The target is a bacterial cysteine-rich protein of the CPCC family, and the sequence used here may be just one domain of it.

Target sequence: MGSGRRRRRGRRVSCPCCRHRTLAKRGDYVICPVCFWEDDGSDDLDRVGGPNGDLTLAQARRNYAALGACEEEFRHAVREPHPAERRGTWTRLDQ

Starting design, a helical minibinder of 89 residues: MSKKEKEKKKERIFAAAVNEMIDIAKEEFEDIMEILEKMKDKKMKKKIIEFVKEIFQKVIEFLEEMMKHIHGHPKLKELLEAFKKEVNQ

Folding the sequences together gives this model.
Amino acid sequence: MGSGRRRRRGRRVSCPCCRHRTLAKRGDYVICPVCFWEDDGSDDLDRVGGPNGDLTLAQARRNYAALGACEEEFRHAVREPHPAERRGTWTRLDQ
Amino acid sequence: MSKKEKEKKKERIFAAAVNEMIDIAKEEFEDIMEILEKMKDKKMKKKIIEFVKEIFQKVIEFLEEMMKHIHGHPKLKELLEAFKKEVNQ
Repeated sequence: MGSGRRRRRGRRVSCPCCRHRTLAKRGDYVICPVCFWEDDGSDDLDRVGGPNGDLTLAQARRNYAALGACEEEFRHAVREPHPAERRGTWTRLDQ
Repeated sequence: MSKKEKEKKKERIFAAAVNEMIDIAKEEFEDIMEILEKMKDKKMKKKIIEFVKEIFQKVIEFLEEMMKHIHGHPKLKELLEAFKKEVNQ
């Protein structure tokens, strides 16, 4: 059952913060379960005042790389990405 | 961090958990329904499908109760309502 469930979650798109395929679509204000970034559809690195408050996407990406979450407060609430959520490795493109 | 900021962060954590529960429930329901679609015994198939729908309706009721504690995430309600419609088809 494992692989079938992961394929049924297919058509997931990348979270702009952690870049794992955790979102059904962009801009739905869904909280990514892997990094806890709330996605309002913006790709603007310096935007503030959205659902993430004063946290910019640029800083959220740095926090994820360093801490495993978009903010330290969420370090113990996030989870590792499921295998189906990880970007495929058959291409050489970095996230 | 202020008490209000701590409560907002806690609500985000709870909302994320509920979102995961909805996603998991939807995937399990769809996987089970896919398996049941292949059954040859139509009378038994119908009975099992009705039982599965009854179970997932109870799961939805539980998630609706949890949703009462979430105030800032309208997409979660939309997702749960869509799943509820799927189960009741």

The target's site includes strand residues Y29, V30, I31, F36 and E38, helical residues E73, F74 and A77, and loop residues D28, P33, N52, E71 and R79. An arginine-rich stretch near its N-terminus also lies within reach. Every structure and binding effect described here is a computational prediction, with nothing measured.

All swaps are in the binder. Each variant is built from and compared with the working design, the best one so far.

## Variant 1: A15L

If the binder carries A15L, does it bind the target more strongly?

Result: No, binding is predicted to weaken. In the first helix, leucine only grazes the target's I31, just as alanine does. Elsewhere, the binder's M1 and H73 stop packing against the target's E73 and I31, respectively. The extra bulk may disturb the fit without adding useful contact.

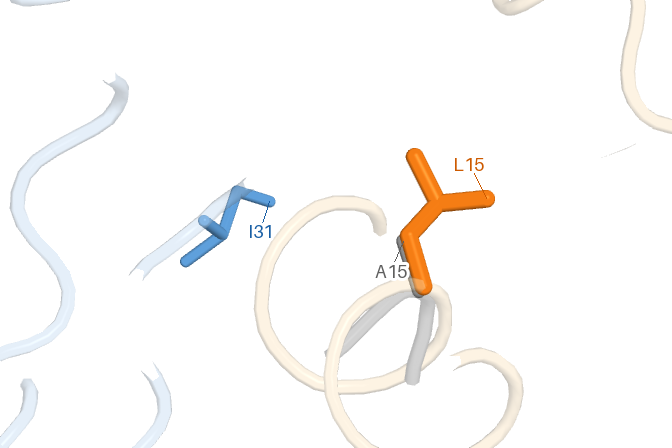
A15L beside the target's I31, with the old side chain in gray, the new one in orange and target residues in blue. Only one of the repeated predictions is pictured each time, with dashes for its possible hydrogen bonds; the text counts only contacts that most of the models share.

## Variant 2: I24N

With I24N, how does the binder fare against the working design?

Result: Likely better, so I24N is carried forward. Neither side chain at this first-helix position holds a steady contact with the target, and the binder's H73 loses its packing on the target's I31. These contacts do not explain the gain.

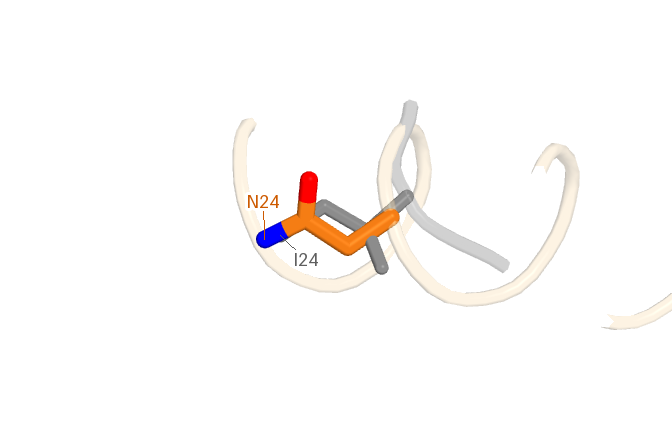
I24N, with no target residue near enough to be drawn.

## Variant 3: R12K

Would you keep the R12K variant or drop it?

Result: Keep it; predicted binding improves, and R12K joins the working design. From the first helix, arginine packs against the target's I31, F36 and F74, forms a salt bridge with E38 and hydrogen-bonds to N52. Lysine preserves all of this and adds packing on E38, but gives up hydrogen bonds to the backbone of F36 and P51. Both offer a greasy stem with a positive tip, and the slimmer lysine may simply fit more comfortably.

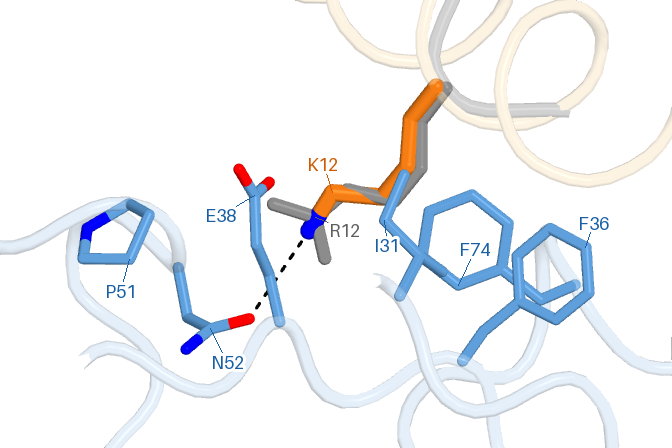
R12K among the target's I31, F36, E38, P51, N52 and F74.

## Variant 4: E28H, E30N, E34P

Does adding E28H, E30N and E34P strengthen binding?

Result: No, predicted binding stays about the same, and the working design stands. Binder position 28 has no steady contact before or after. N30 gives up packing on the target's R8, and P34 loses a salt bridge to it. This suggests that those R8 contacts contribute little.

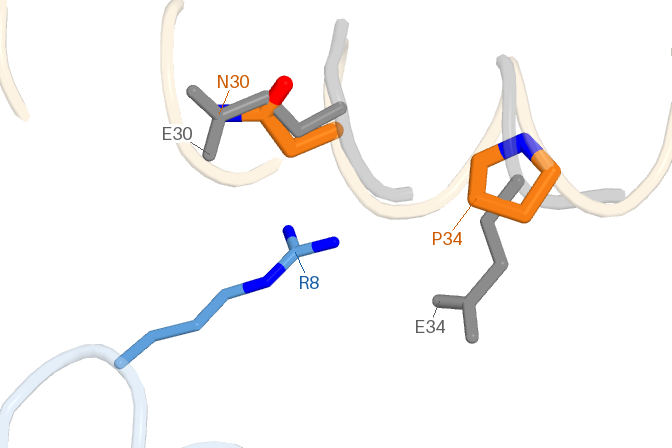
E30N and E34P near the target's R8.

## Variant 5: K9F, K12I, I13M

How does a binder carrying K9F, K12I and I13M compare with the working design?

Result: Likely far worse, and the model cannot place it reliably on the target. In the working design, the binder's K9 forms salt bridges with the target's E71 and E73, K12 pairs with E38, and I13 nestles against F36, F74 and A77. The swaps remove two positive charges facing acidic residues and reshape a hydrophobic contact, but their separate effects are unknown.

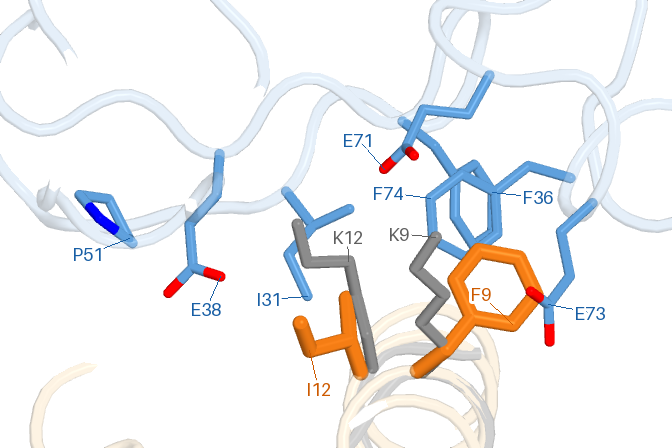
K12I and K9F laid onto the earlier design's pose, near the target's I31, F36, E38, E71, E73 and F74.

## Variant 6: K9E, N24I, E50S

Would you keep or drop the combination of K9E, N24I and E50S?

Result: Drop it; predicted binding suffers badly. The binder's E9 still packs on the target's E73 and F74, but a like charge beside E73 replaces two salt bridges. The binder's K12 also loses its salt bridge to E38. N24I removes a hydrogen bond that asparagine makes to the target's R9 in the current working design, while position 50, in the second helix, has no steady contact either way. Repulsion is a plausible cause, though undoing I24N may also cost something.

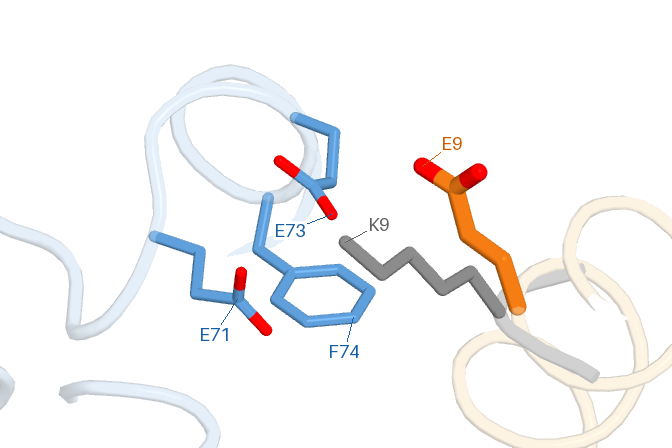
K9E beside the target's E71, E73 and F74.

## Variant 7: E20K, E30Q, E34D

If the binder carries E20K, E30Q and E34D, does binding get stronger?

Result: No, it is predicted to weaken sharply. The binder's E20 packs on the target's P33 and forms a salt bridge with its R79; lysine does neither. Q30 and D34 trade the target's R8 for R7, with a faint touch and a salt bridge respectively, and the binder's K12 and D23 lose salt bridges. Since positions 30 and 34 tolerate change in variant 4, E20K is the leading suspect, although it is not tested alone.

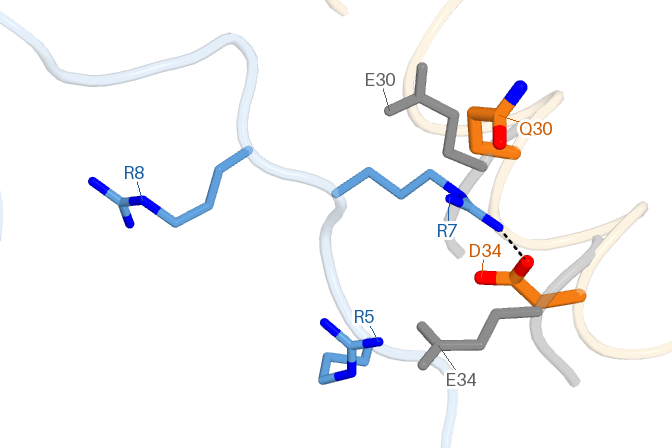
E30Q and E34D near the target's R5, R7 and R8.

## Variant 8: E27D, D31S, E34Q

With E27D, D31S and E34Q, how does the binder fare?

Result: Likely on par with the working design, which stays unchanged. The shorter D27 keeps the salt bridge to the target's R9 and packs there instead of on R5 and R8. S31 and Q34 both lose salt bridges to R8. Again these seem dispensable, perhaps because exposed ion pairs gain little over contact with water.

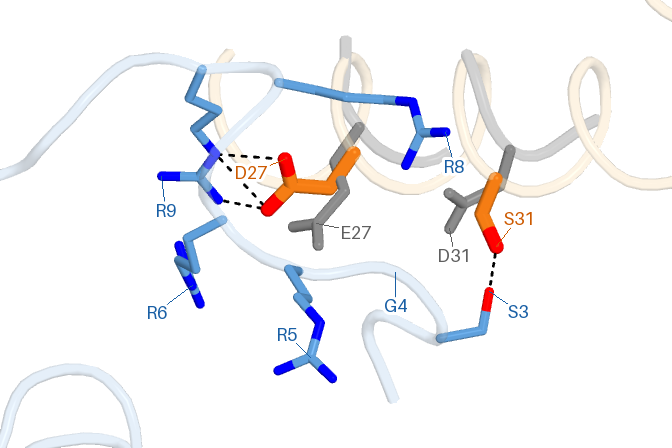
E27D and D31S near the target's R5, R6, R8 and R9.

## Variant 9: I13R

Is the I13R variant one to keep or to drop?

Result: Drop it; predicted binding falls steeply. Arginine packs against the same target residues as isoleucine: F36, F74 and A77. All three are nonpolar, so the likely cost is pushing a long, charged side chain into a patch with no acidic partner. The same neighbors do not guarantee the same quality of fit.

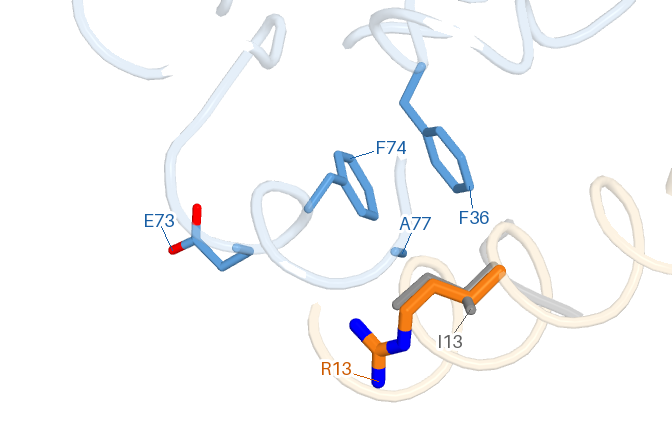
I13R against the target's F36, E73, F74 and A77.

## Variant 10: A16P

Would A16P make the binder hold the target more tightly?

Result: No, predicted binding is much weaker, and no dependable pose emerges. The binder's small A16 sits against the target's I31 and F36. Proline lacks the backbone hydrogen that a helix needs, so it probably distorts the first helix right where it meets the target.

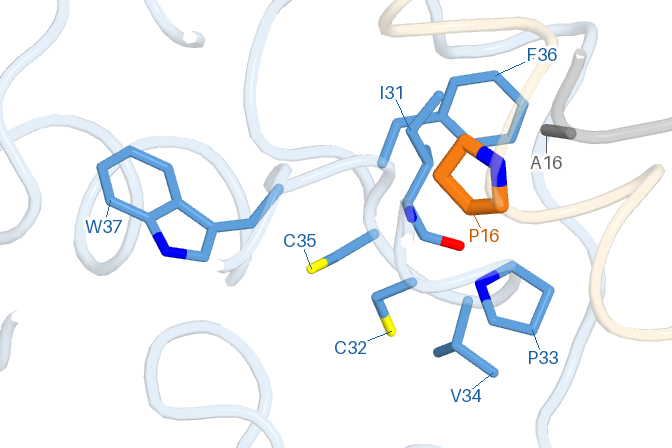
A16P laid onto the earlier design's pose, beside the target's I31 through W37.

## Variant 11: E27D, K45R, H73Q

Where does a binder with E27D, K45R and H73Q stand relative to the working design?

Result: Likely level with it, so none is carried forward. D27 again retains the salt bridge to the target's R9. Position 45, in the second helix, makes no steady contact, and Q73, in a binder loop, only brushes the target's Y29, I31 and E38, as histidine does. The chemistry at the interface hardly changes.

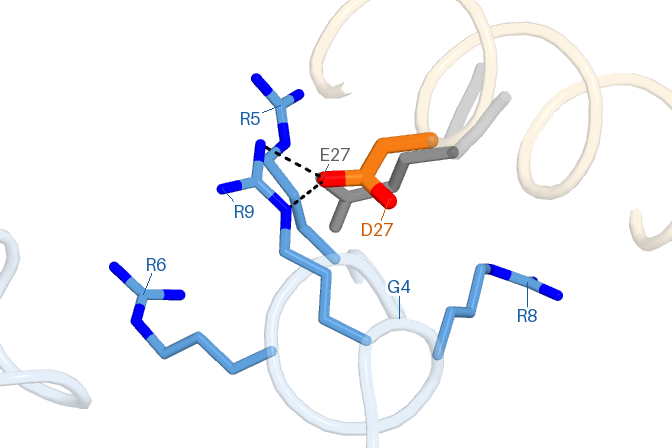
E27D near the target's R5, R6, R8 and R9.

## Variant 12: E34L

Would you keep E34L or drop it?

Result: Either way; predicted binding barely shifts, and the working design retains E34. Leucine exchanges the salt bridge to the target's R8 for packing on R5, and the binder's D31 loses its own bridge to R8. A negative charge appears unnecessary here.

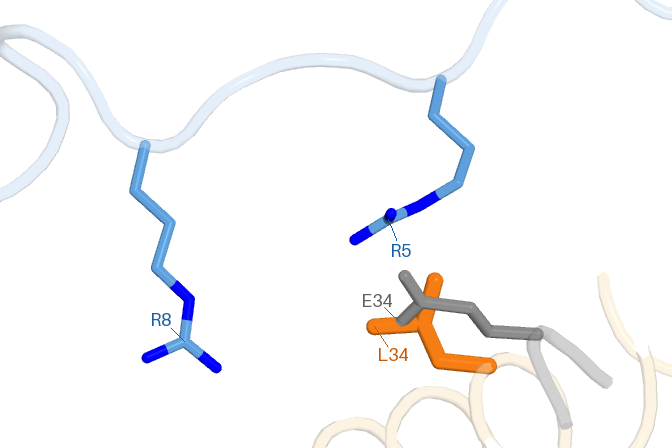
E34L near the target's R5 and R8.

## Variant 13: E34R

If the binder carries E34R, does its binding strengthen?

Result: No, it is predicted to stay about the same, and the swap is left behind. The salt bridge to the target's R8 disappears, and the new arginine finds no steady partner. Even reversed charge is tolerated, probably because the side chain can point into solvent.

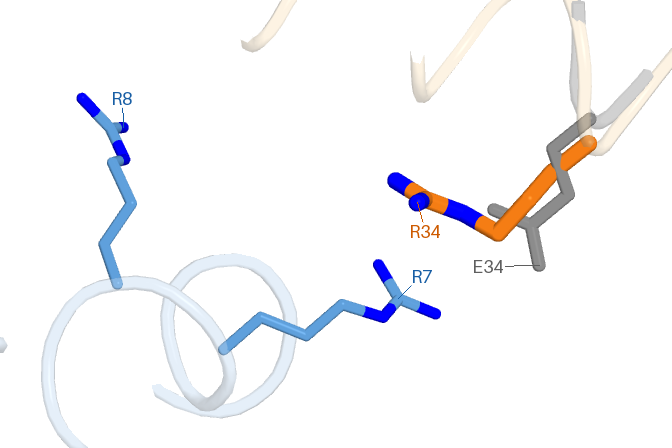
E34R near the target's R7 and R8.

## Variant 14: K12F, H73I, K75L

How does the binder fare with K12F, H73I and K75L?

Result: Likely far worse than the working design. The binder adopts a different pose, in which none of the new side chains steadily touches the target. Gone are K12's packing and polar bonds, H73's light contacts, and the salt bridge from K75, in the third helix, to the target's D28. Hydrophobic residues cannot replace those charge pairs, though the blame cannot be assigned to one swap.

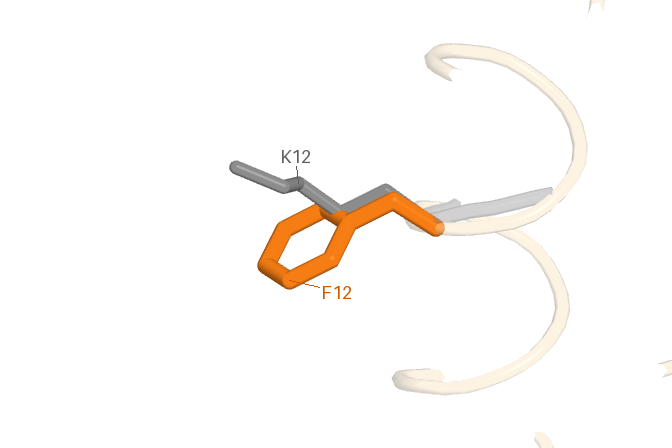
K12F with the old binder laid onto the new pose, and no target residue near enough to be drawn.

## Variant 15: N19Q, H73R, L79R

Would you keep or drop the trio of N19Q, H73R and L79R?

Result: Keep it; predicted binding improves greatly, and this becomes the working design. In the first helix, N19 only skims the target's V30, whereas the longer Q19 packs on V30 and I31 and hydrogen-bonds to the I31 backbone. The binder's R73 forms a salt bridge with the target's E38, while K12 lets go of E38 and bonds to the F36 backbone.

In the third helix, L79 has no steady contact, but the binder's new R79 makes a salt bridge and a backbone hydrogen bond with the target's D28. Its neighbor K75 gains packing on the target's Y29. All three swaps add contacts, so this variant cannot apportion the credit.

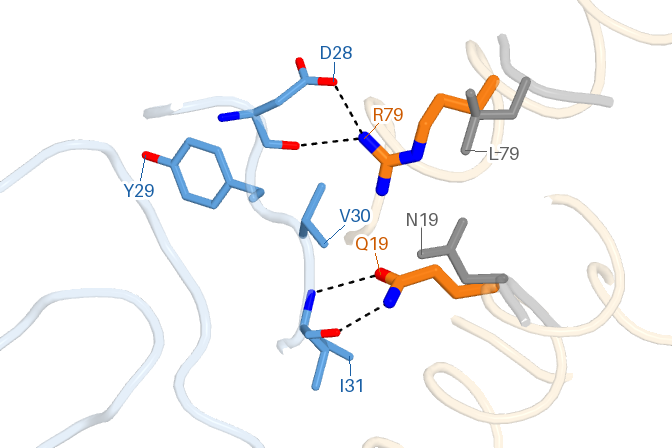
N19Q and L79R along the target's D28, Y29, V30 and I31.

## Variant 16: K12E, E20P, E34K

Do K12E, E20P and E34K together make binding stronger?

Result: No, predicted binding is far weaker, with no trustworthy placement on the target. K12E puts a negative charge where lysine lies near the target's E38. E20P removes the acid that pairs with the target's R79 and puts proline within the helix. Either could be damaging, whereas E34K replaces a residue that now hardly reaches the target's R5.

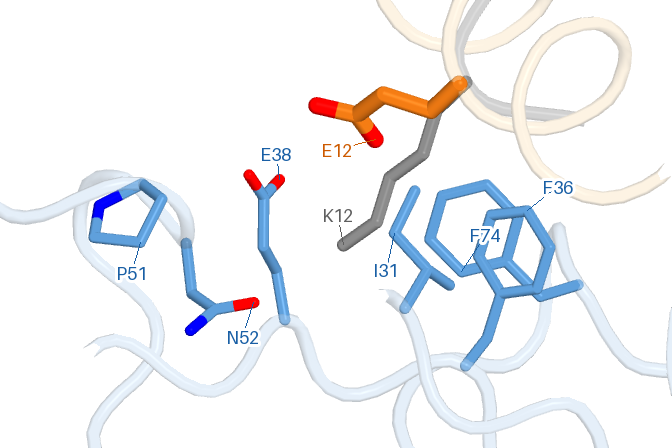
K12E with the target's I31, F36, E38, P51, N52 and F74.

## Variant 17: K12A

With K12A, how does the binder compare with the working design?

Result: Likely far worse. Lysine packs on the target's I31 and F74 and hydrogen-bonds to N52 and the F36 backbone, while alanine scarcely reaches I31 and F36. The binder's Q19 and R79 also lose a contact each. This single swap shows that position 12 matters in the model even without its salt bridge to E38, presumably through both its reach and its polar tip.

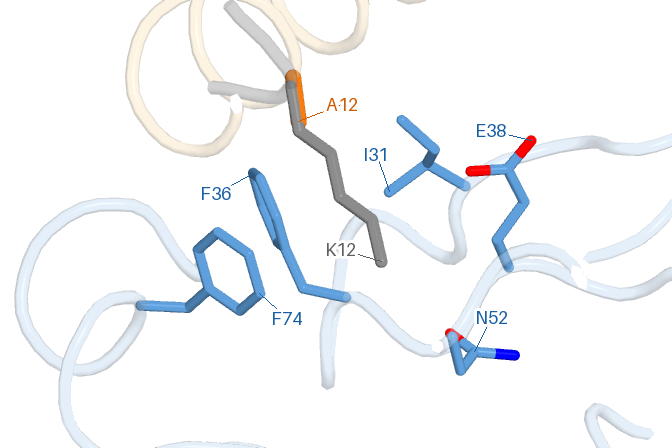
K12A among the target's I31, F36, E38, N52 and F74.

## Variant 18: R79L

Would you keep the R79L variant or drop it?

Result: Drop it; predicted binding suffers. Restoring leucine removes the salt bridge and backbone hydrogen bond to the target's D28. Elsewhere, the binder's K12 and E34 gain salt bridges and K9 loses one. This reversal isolates the binder's R79 as a contributor to the gain in variant 15, probably through its hold on D28.

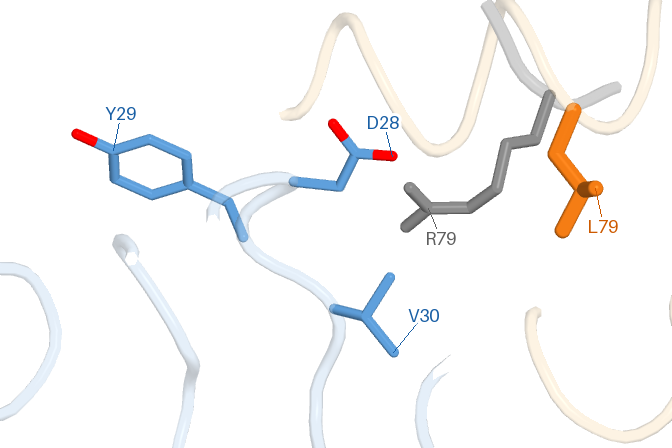
R79L beside the target's D28, Y29 and V30.

## What the target asks of a binder

The best design overall is variant 15, which carries R12K, N19Q, I24N, H73R and L79R. It is predicted to bind far better than the starting design, with a confidently modelled interface.

Final sequence: MSKKEKEKKKEKIFAAAVQEMIDNAKEEFEDIMEILEKMKDKKMKKKIIEFVKEIFQKVIEFLEEMMKHIHGRPKLKERLEAFKKEVNQ

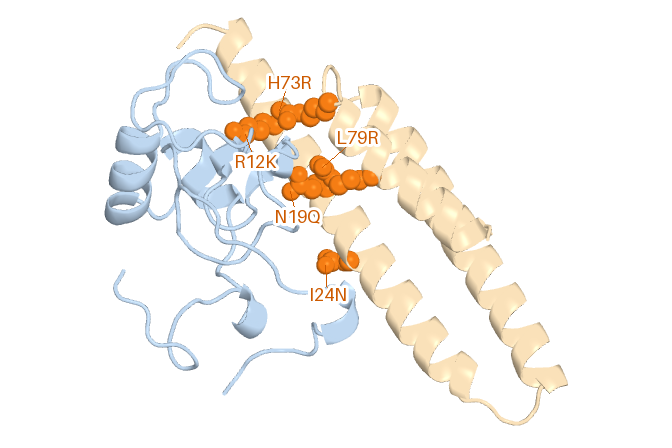
The final complex, with the target in pale blue, the binder in pale orange and side chains that differ from the start as orange spheres.

The predictions favor an unbroken first helix lying across the target's I31, F36 and F74. Along it, the binder does best with lysine at 12, a nonpolar side chain such as isoleucine at 13, and small alanines at 15 and 16. Asparagine is preferred to isoleucine at 24, for reasons that remain uncertain.

Around that core, the predictions favor matching charges, most clearly arginine at binder position 79 against the target's D28. Combined swaps also support positive residues at 9, 73 and 75, facing the target's E71/E73, E38 and D28 respectively, an acid at 20 facing the target's R79, and glutamine at 19 reaching the I31 backbone. Binder positions 30, 31 and 34, which face the arginine-rich stretch, appear to matter little.

The predictions disfavor a buried charge at 13, leucine at 15, proline at 16 and a shortened side chain at 12, and they probably also penalize reversing the charge at 9 or 20.